The target is the bacterial CRISPR type III-B/RAMP module-associated protein Cmr5, or possibly one domain of it.

Target sequence: MRGVDKYLAKALEYITDNLSLFSKPGSSAIQKAYKGYVASFGTIVKQSGLLPAVVLFSKSSEDDENTRRGDASKRPIVNAIYAMLQSETNLVDAEDQPDLVSFAQAHQNSSLARREVIYAAIALKLAMRTFEIEK

Starting nanobody, numbered sequentially along the chain: QVQLQESGGGLVQAGGSLRLSCAASGSNSIFATMGWYRQAPGKLRELVAAILNDGFTLYADSVKGRFTISRDNAKNTVYLQMNSLKAEDTAVYYCNAILPTRGRFGEYWGQGTQVTVSS

Folding the sequences together gives this model.
Amino acid sequence: MRGVDKYLAKALEYITDNLSLFSKPGSSAIQKAYKGYVASFGTIVKQSGLLPAVVLFSKSSEDDENTRRGDASKRPIVNAIYAMLQSETNLVDAEDQPDLVSFAQAHQNSSLARREVIYAAIALKLAMRTFEIEK
Amino acid sequence: QVQLQESGGGLVQAGGSLRLSCAASGSNSIFATMGWYRQAPGKLRELVAAILNDGFTLYADSVKGRFTISRDNAKNTVYLQMNSLKAEDTAVYYCNAILPTRGRFGEYWGQGTQVTVSS
């Protein structure tokens, strides 16, 4: 199974097709925060495990002080990772695992799933480098 | 239409060098990524090297230190300098380019160029 390279094309495709989820209204530039969010997500997966990272990034929108202040939601990161895993692996059972949280719960002890999520996060970070970033 | 044209393949002695080139036509935009994959008989196609539009590079572990990828954005061309070639580098090498446009994604492949490393 290929590493980061198998996710790069899908990451580029996902951002291209969903650019408005990563941008402020009326802008085609990715919000600056998303580069930090992806890097932070990948670090937390490596250091603390798959499920803690996914839970932290999935629960933040309603209880997150940043979201209430109008800052960028972390949810597009979670959704992108899920789409990449679904597209490029056989690990996702979409009927039982309709989102990344349920995937992480089902695979919380899987070193393979953890590694694949790390590869997807790295690919997403690399893909973002090729787009215009908000100044 | 985007087209990728590879050149520079051929037969070379082990320890020798080759330089592959891939020129893209049919697009005025800088590709988000350009790169090289290879496929040996009976094996899956694998990444050799990739280069992003900002110059960041990725290499397969098997080629690190021996191969160097570069690009010339003005010419829409990617290069692969292959040094210290080994028999296991024998494969068809494919150019790949990805062009995300606003509202459209495109992934393009060359026809491939044979590299054969003899002992």

All structures and changes in binding described here come from a computer model's assessment of predicted interfaces, not from measurement.

In trial 1, the binder's Leu52, a CDR2 residue resting against the target's Leu126, Arg129 and Thr130, is changed to Phe. How does the design fare?

Prediction: It is far less likely to bind, by the model, and no reliable pose emerges. Leucine probably fits this spot closely, leaving little room for a rigid ring. The starting design remains the running best.

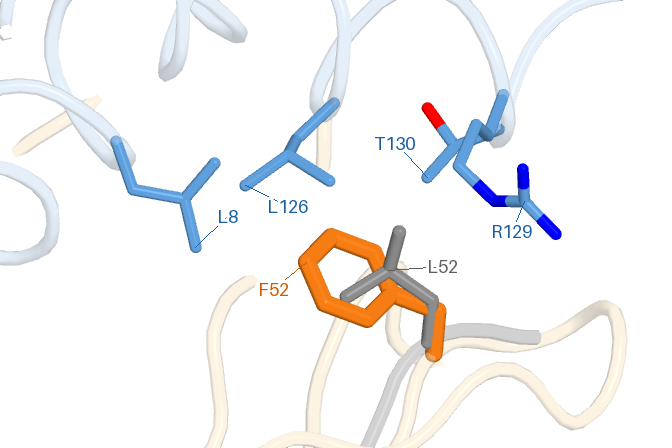
Leu52 to Phe near Leu8, Leu126, Arg129 and Thr130, with the old side chain gray, the new one orange and target residues blue. Only one of the repeated predictions is pictured each time, with dashes for its possible hydrogen bonds; only those that persist from model to model count as bonds in the text.

Trial 2 pairs Phe56 to Val in CDR2 with Glu107 to Lys in CDR3. Phe56 lies against the target's Leu126 and Arg129, while Glu107 only grazes its Ala9. What follows?

Prediction: The variant is predicted to bind far worse, cannot be placed with confidence and is dropped. The shorter side chain at 56, the charge reversal at 107 or both could be responsible.

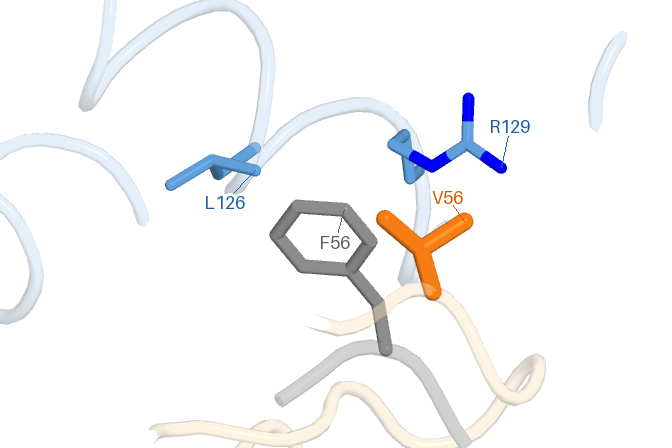
Phe56 to Val beside the target's Leu126 and Arg129.

What happens in trial 3, where Phe56 to Tyr adds a hydroxyl to the ring touching the target's Leu126 and Arg129?

Prediction: The design is about as likely to bind as before, by the model. Tyr56 keeps the same contacts, so the hydroxyl seems neither to help nor to interfere. Phe56 stays.

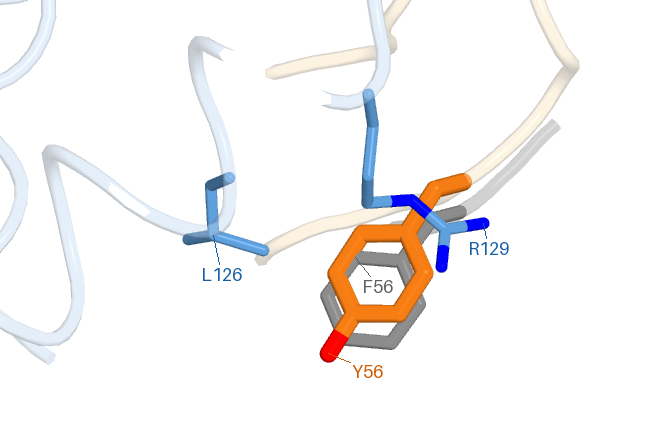
Phe56 to Tyr with the target's Leu126 and Arg129.

The binder's Asn53, in CDR2, sits against the target's Thr130 and hydrogen-bonds to its backbone. What does Asn53 to Gln do in trial 4?

Prediction: The mutant is predicted to bind much worse, and its pose is uncertain. Glutamine carries the same amide one carbon farther out, which may spoil the hydrogen bond's geometry. Asn53 is kept.

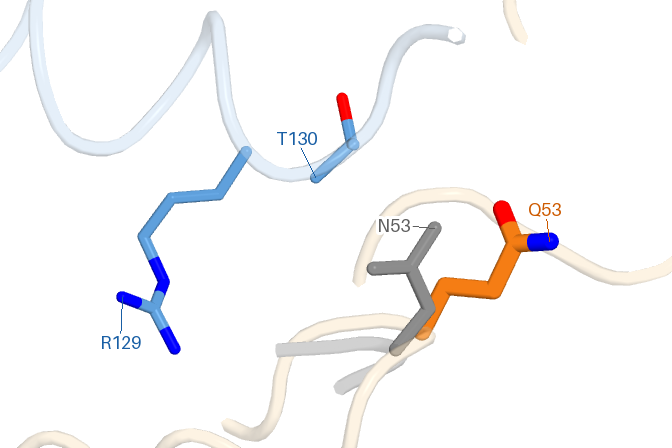
Asn53 to Gln near the target's Arg129 and Thr130.

Trial 5 changes the binder's Glu107, which just brushes the target's Ala9, to Leu. What is the effect?

Prediction: By the model, the design is much less likely to bind, with no dependable pose. So faint a contact does not explain the loss, though glutamate might support the shape of CDR3. The mutation is discarded.

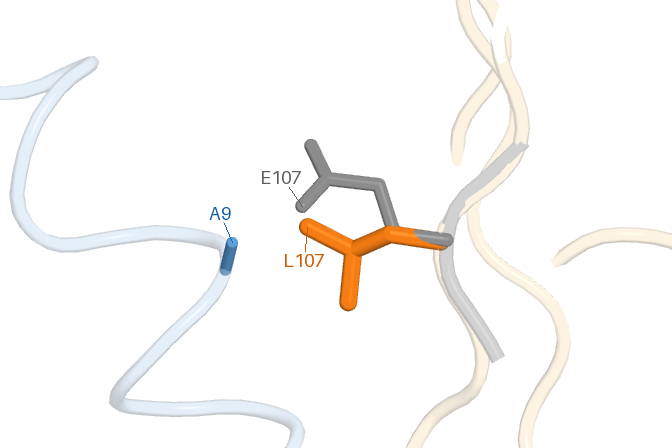
Glu107 to Leu, overlaid on the earlier pose, beside the target's Ala9.

In CDR1, the binder's Thr33 scarcely reaches the target's Leu8 and Leu12. How does trial 6, Thr33 to Asp, turn out?

Prediction: It is predicted to bind far worse, and the model finds no convincing placement. A carboxylate is probably costly to bury beside leucines, which offer it no polar partner. The running best is unchanged.

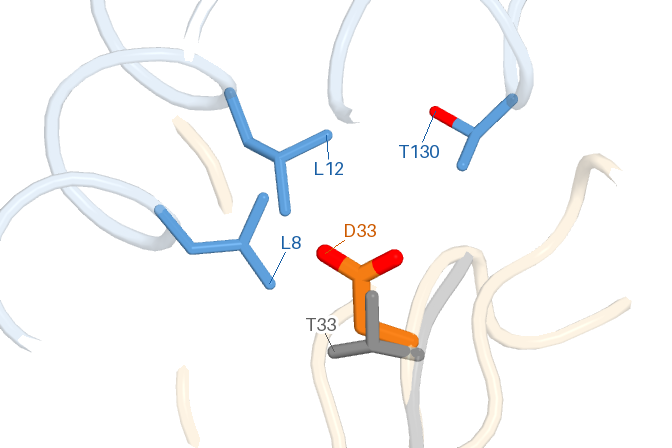
Thr33 to Asp, overlaid on the earlier pose, with the target's Leu8, Leu12 and Thr130.

Trial 7 combines Thr101 to Ser and Glu107 to Val, both in CDR3. The old residues lightly touch the target's Thr16 and Ala9, respectively. Where does this leave the design?

Prediction: It is far less likely to bind, by the model, lacks a trustworthy pose and is set aside. Every variant lacking Glu107 has fared badly, which casts suspicion on that mutation, but Ser101 may contribute too.

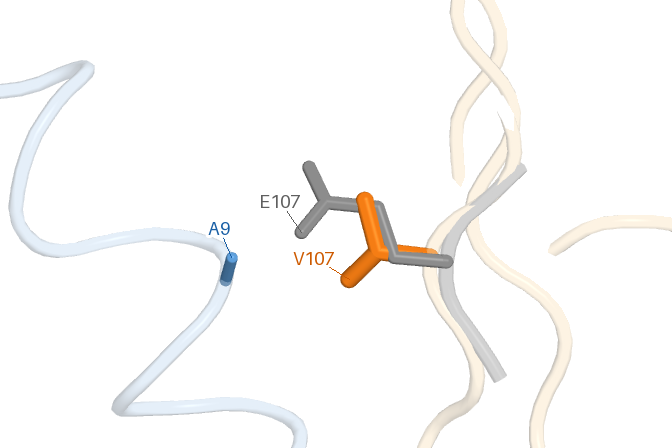
Glu107 to Val, overlaid on the earlier pose, near the target's Ala9.

What comes of Phe56 to Trp in trial 8, at the CDR2 position that meets the target's Leu126 and Arg129?

Prediction: The nanobody is predicted to bind much worse, and no pose is credible. Since tyrosine is tolerated, the broader double ring of tryptophan is the likely difficulty. Phe56 remains.

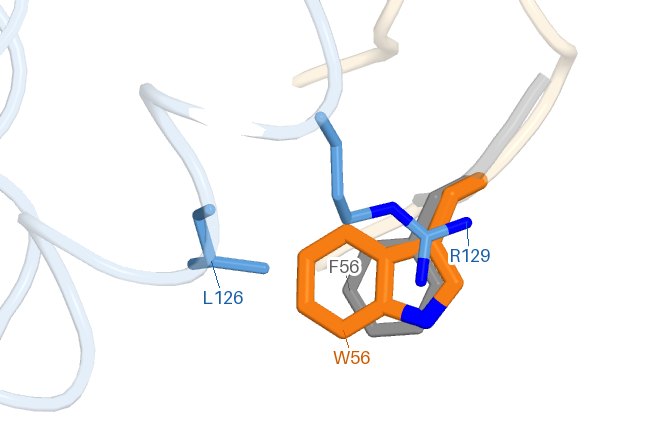
Phe56 to Trp, overlaid on the earlier pose, with the target's Leu126 and Arg129.

Trial 9 makes the CDR1 mutation Thr33 to Ile, where threonine only skims the target's Leu8 and Leu12. What is the result?

Prediction: The design is more likely to bind, by the model, and becomes the running best. Ile33 sits firmly against both leucines. Trading a hydroxyl for extra hydrocarbon probably suits this nonpolar patch, consistent with the poor showing of aspartate.

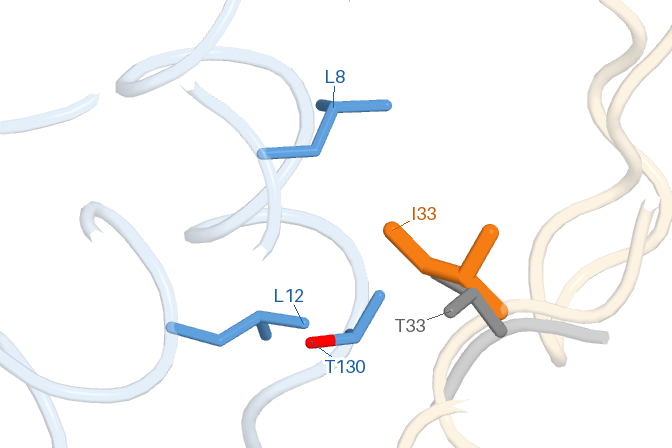
Thr33 to Ile among the target's Leu8, Leu12 and Thr130.

With Ile33 in place, trial 10 changes Arg104 to Lys in CDR3. The arginine forms a salt bridge with the target's Glu88. How does this compare?

Prediction: It is predicted to bind worse, so Arg104 stays. Lys104 loses the salt bridge and merely brushes the target's Thr16. Charge alone seems insufficient, perhaps because the pairing needs arginine's reach and broad guanidinium group.

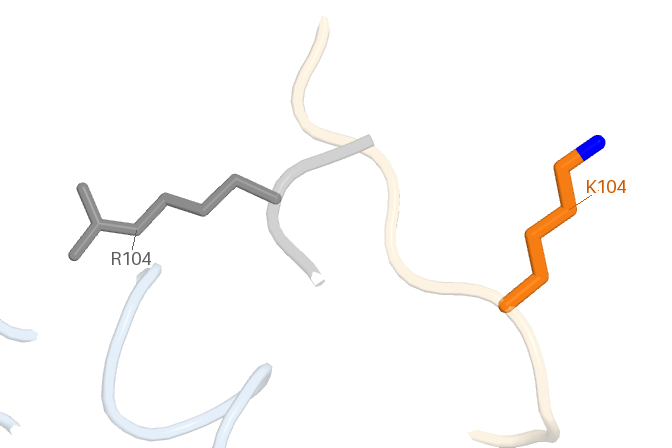
Arg104 to Lys, with the old binder overlaid on the new pose and no target residue close enough to draw.

The binder's Arg102, also in CDR3, makes a salt bridge with the target's Asp17. What does Arg102 to Thr bring in trial 11?

Prediction: The variant is predicted to bind about equally well. Thr102 hydrogen-bonds to Asp17, which may make up for the lost charge pairing. The running best keeps Arg102.

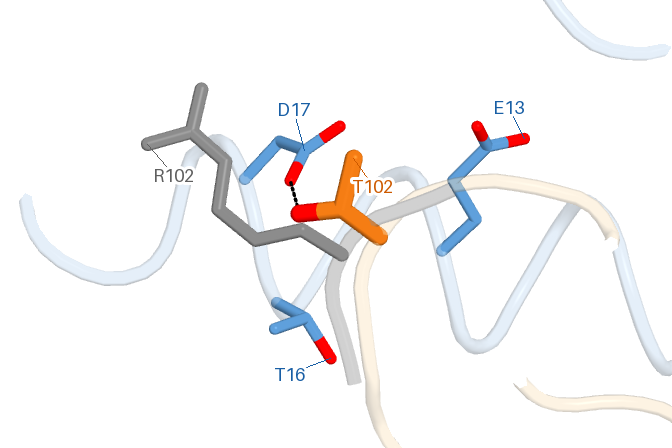
Arg102 to Thr near the target's Glu13, Thr16 and Asp17.

Trial 12 joins Phe56 to Leu in CDR2 with Ile98 to Tyr in CDR3. Phe56 contacts the target's Leu126 and Arg129, and Ile98 its Ala9 and Leu12. How does the pair perform?

Prediction: The pair is predicted to bind better, and both mutations join Ile33 in the running best. Tyr98 still lies on Ala9 and Leu12, while Leu56 retains only Arg129 and the binder's Ala32 loses Leu12. The tyrosine ring may cover the helix surface more fully, but neither mutation is tested alone, so the credit cannot be assigned.

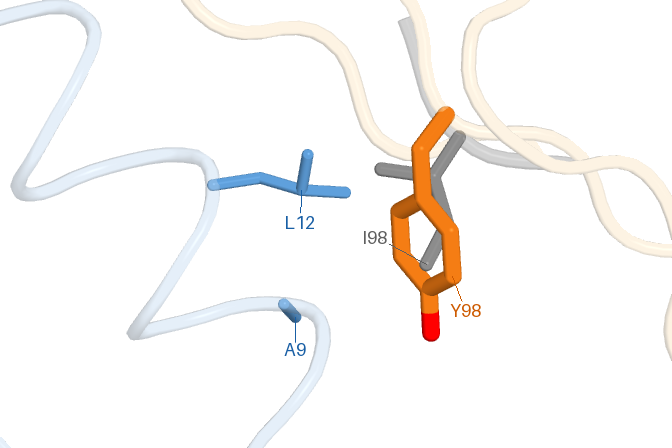
Ile98 to Tyr beside the target's Ala9 and Leu12.

In trial 13, the mutations are Ala32 to Leu in CDR1 and Leu56 to Trp in CDR2. The old residues rest on the target's Thr130 and Arg129, respectively. What happens?

Prediction: The design is far less likely to bind, by the model, and neither mutation is kept. Leu32 still meets Thr130 and Trp56 touches Lys125 and Arg129, but the pose moves. The binder's Ile33, Tyr37 and Leu44 pick up the target's Thr130, Asp5 and Met1, respectively. Meanwhile its Leu47 leaves Asp5, and its Asn53 loses Thr130, hydrogen bond included. Added bulk probably displaces the nanobody, in line with trial 8, although Leu32 may share the blame.

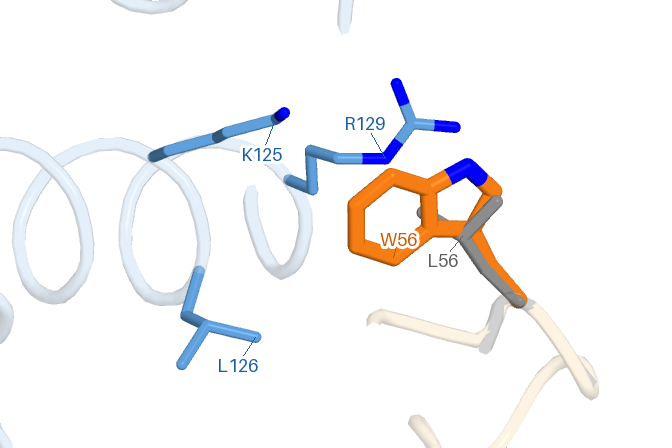
Leu56 to Trp near the target's Lys125, Leu126 and Arg129, with the old binder overlaid on the new pose.

Trial 14 makes two CDR2 mutations, Leu56 to Ile and Tyr59 to Arg. Leu56 lies against the target's Arg129, and Tyr59 grazes its Met1. What is the outcome?

Prediction: This version is predicted to bind worse and is not carried forward. The new residues make the same contacts as the old, leaving the decline unexplained. Branching near the backbone, shared by isoleucine and valine, might be unfavorable at 56, but each appears only alongside another mutation.

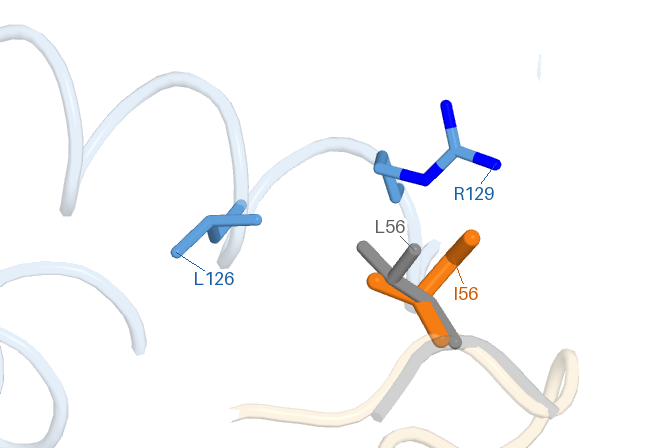
Leu56 to Ile with the target's Leu126 and Arg129.

The binder's Pro100, in CDR3, nestles against the target's Thr16 and Phe131. How does Pro100 to Val fare in trial 15?

Prediction: By the model, the design is more likely to bind, and it becomes the running best. Val100 keeps those contacts and also reaches the target's Leu12. Its branched side chain may fill the nonpolar space better, and removing proline may let the loop adjust.

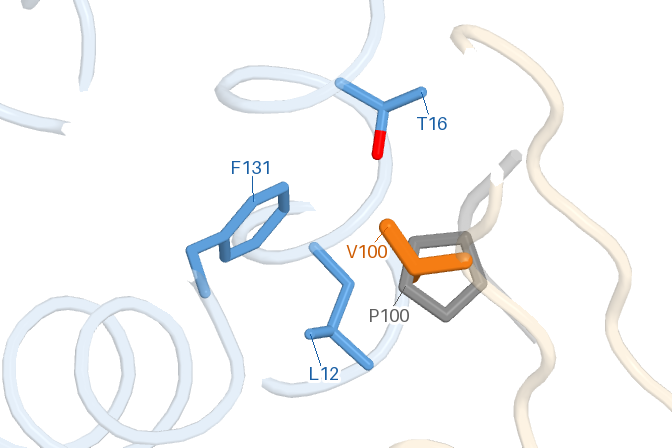
Pro100 to Val among the target's Leu12, Thr16 and Phe131.

The best design overall carries Thr33 to Ile, Phe56 to Leu, Ile98 to Tyr and Pro100 to Val. It is predicted to bind far better than the starting nanobody, with a confidently modelled interface.

Final sequence: QVQLQESGGGLVQAGGSLRLSCAASGSNSIFAIMGWYRQAPGKLRELVAAILNDGLTLYADSVKGRFTISRDNAKNTVYLQMNSLKAEDTAVYYCNAYLVTRGRFGEYWGQGTQVTVSS

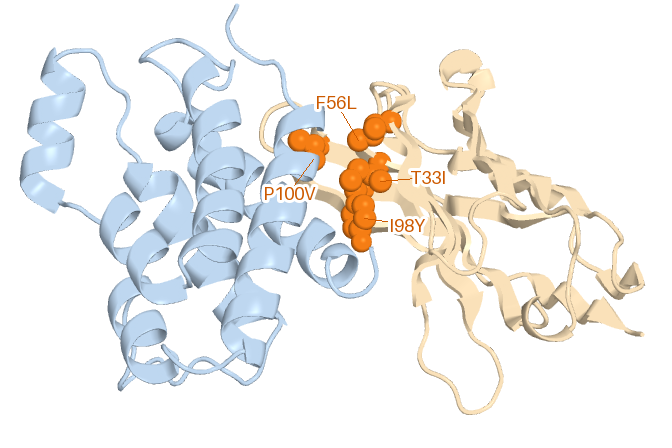
The whole final complex, with the target pale blue, the binder pale orange and side chains that differ from the start as orange spheres.

On this target, the predictions favor nonpolar cover for the helix bearing Ala9, Leu12 and Thr16. The binder's Ile33, Tyr98, Val100 and Phe105 all converge on Leu12, with Val100 extending to the target's Phe131.

Around the target's Leu126, Arg129 and Thr130, they favor a close fit from CDR2: leucine at 52, asparagine at 53 for the backbone hydrogen bond, and a moderately sized residue such as leucine, phenylalanine or tyrosine at 56. The binder's Asp54 pairs with Arg129, Leu58 rests on Leu126 and Met1, and framework Leu47 meets Asp5, though these positions go untested. In CDR3, the predictions prefer arginine to lysine at 104 and accept either arginine or threonine at 102.

They argue against phenylalanine at binder position 52, glutamine at 53, tryptophan at 56 and aspartate at 33, and against replacing Glu107, however little it touches the target.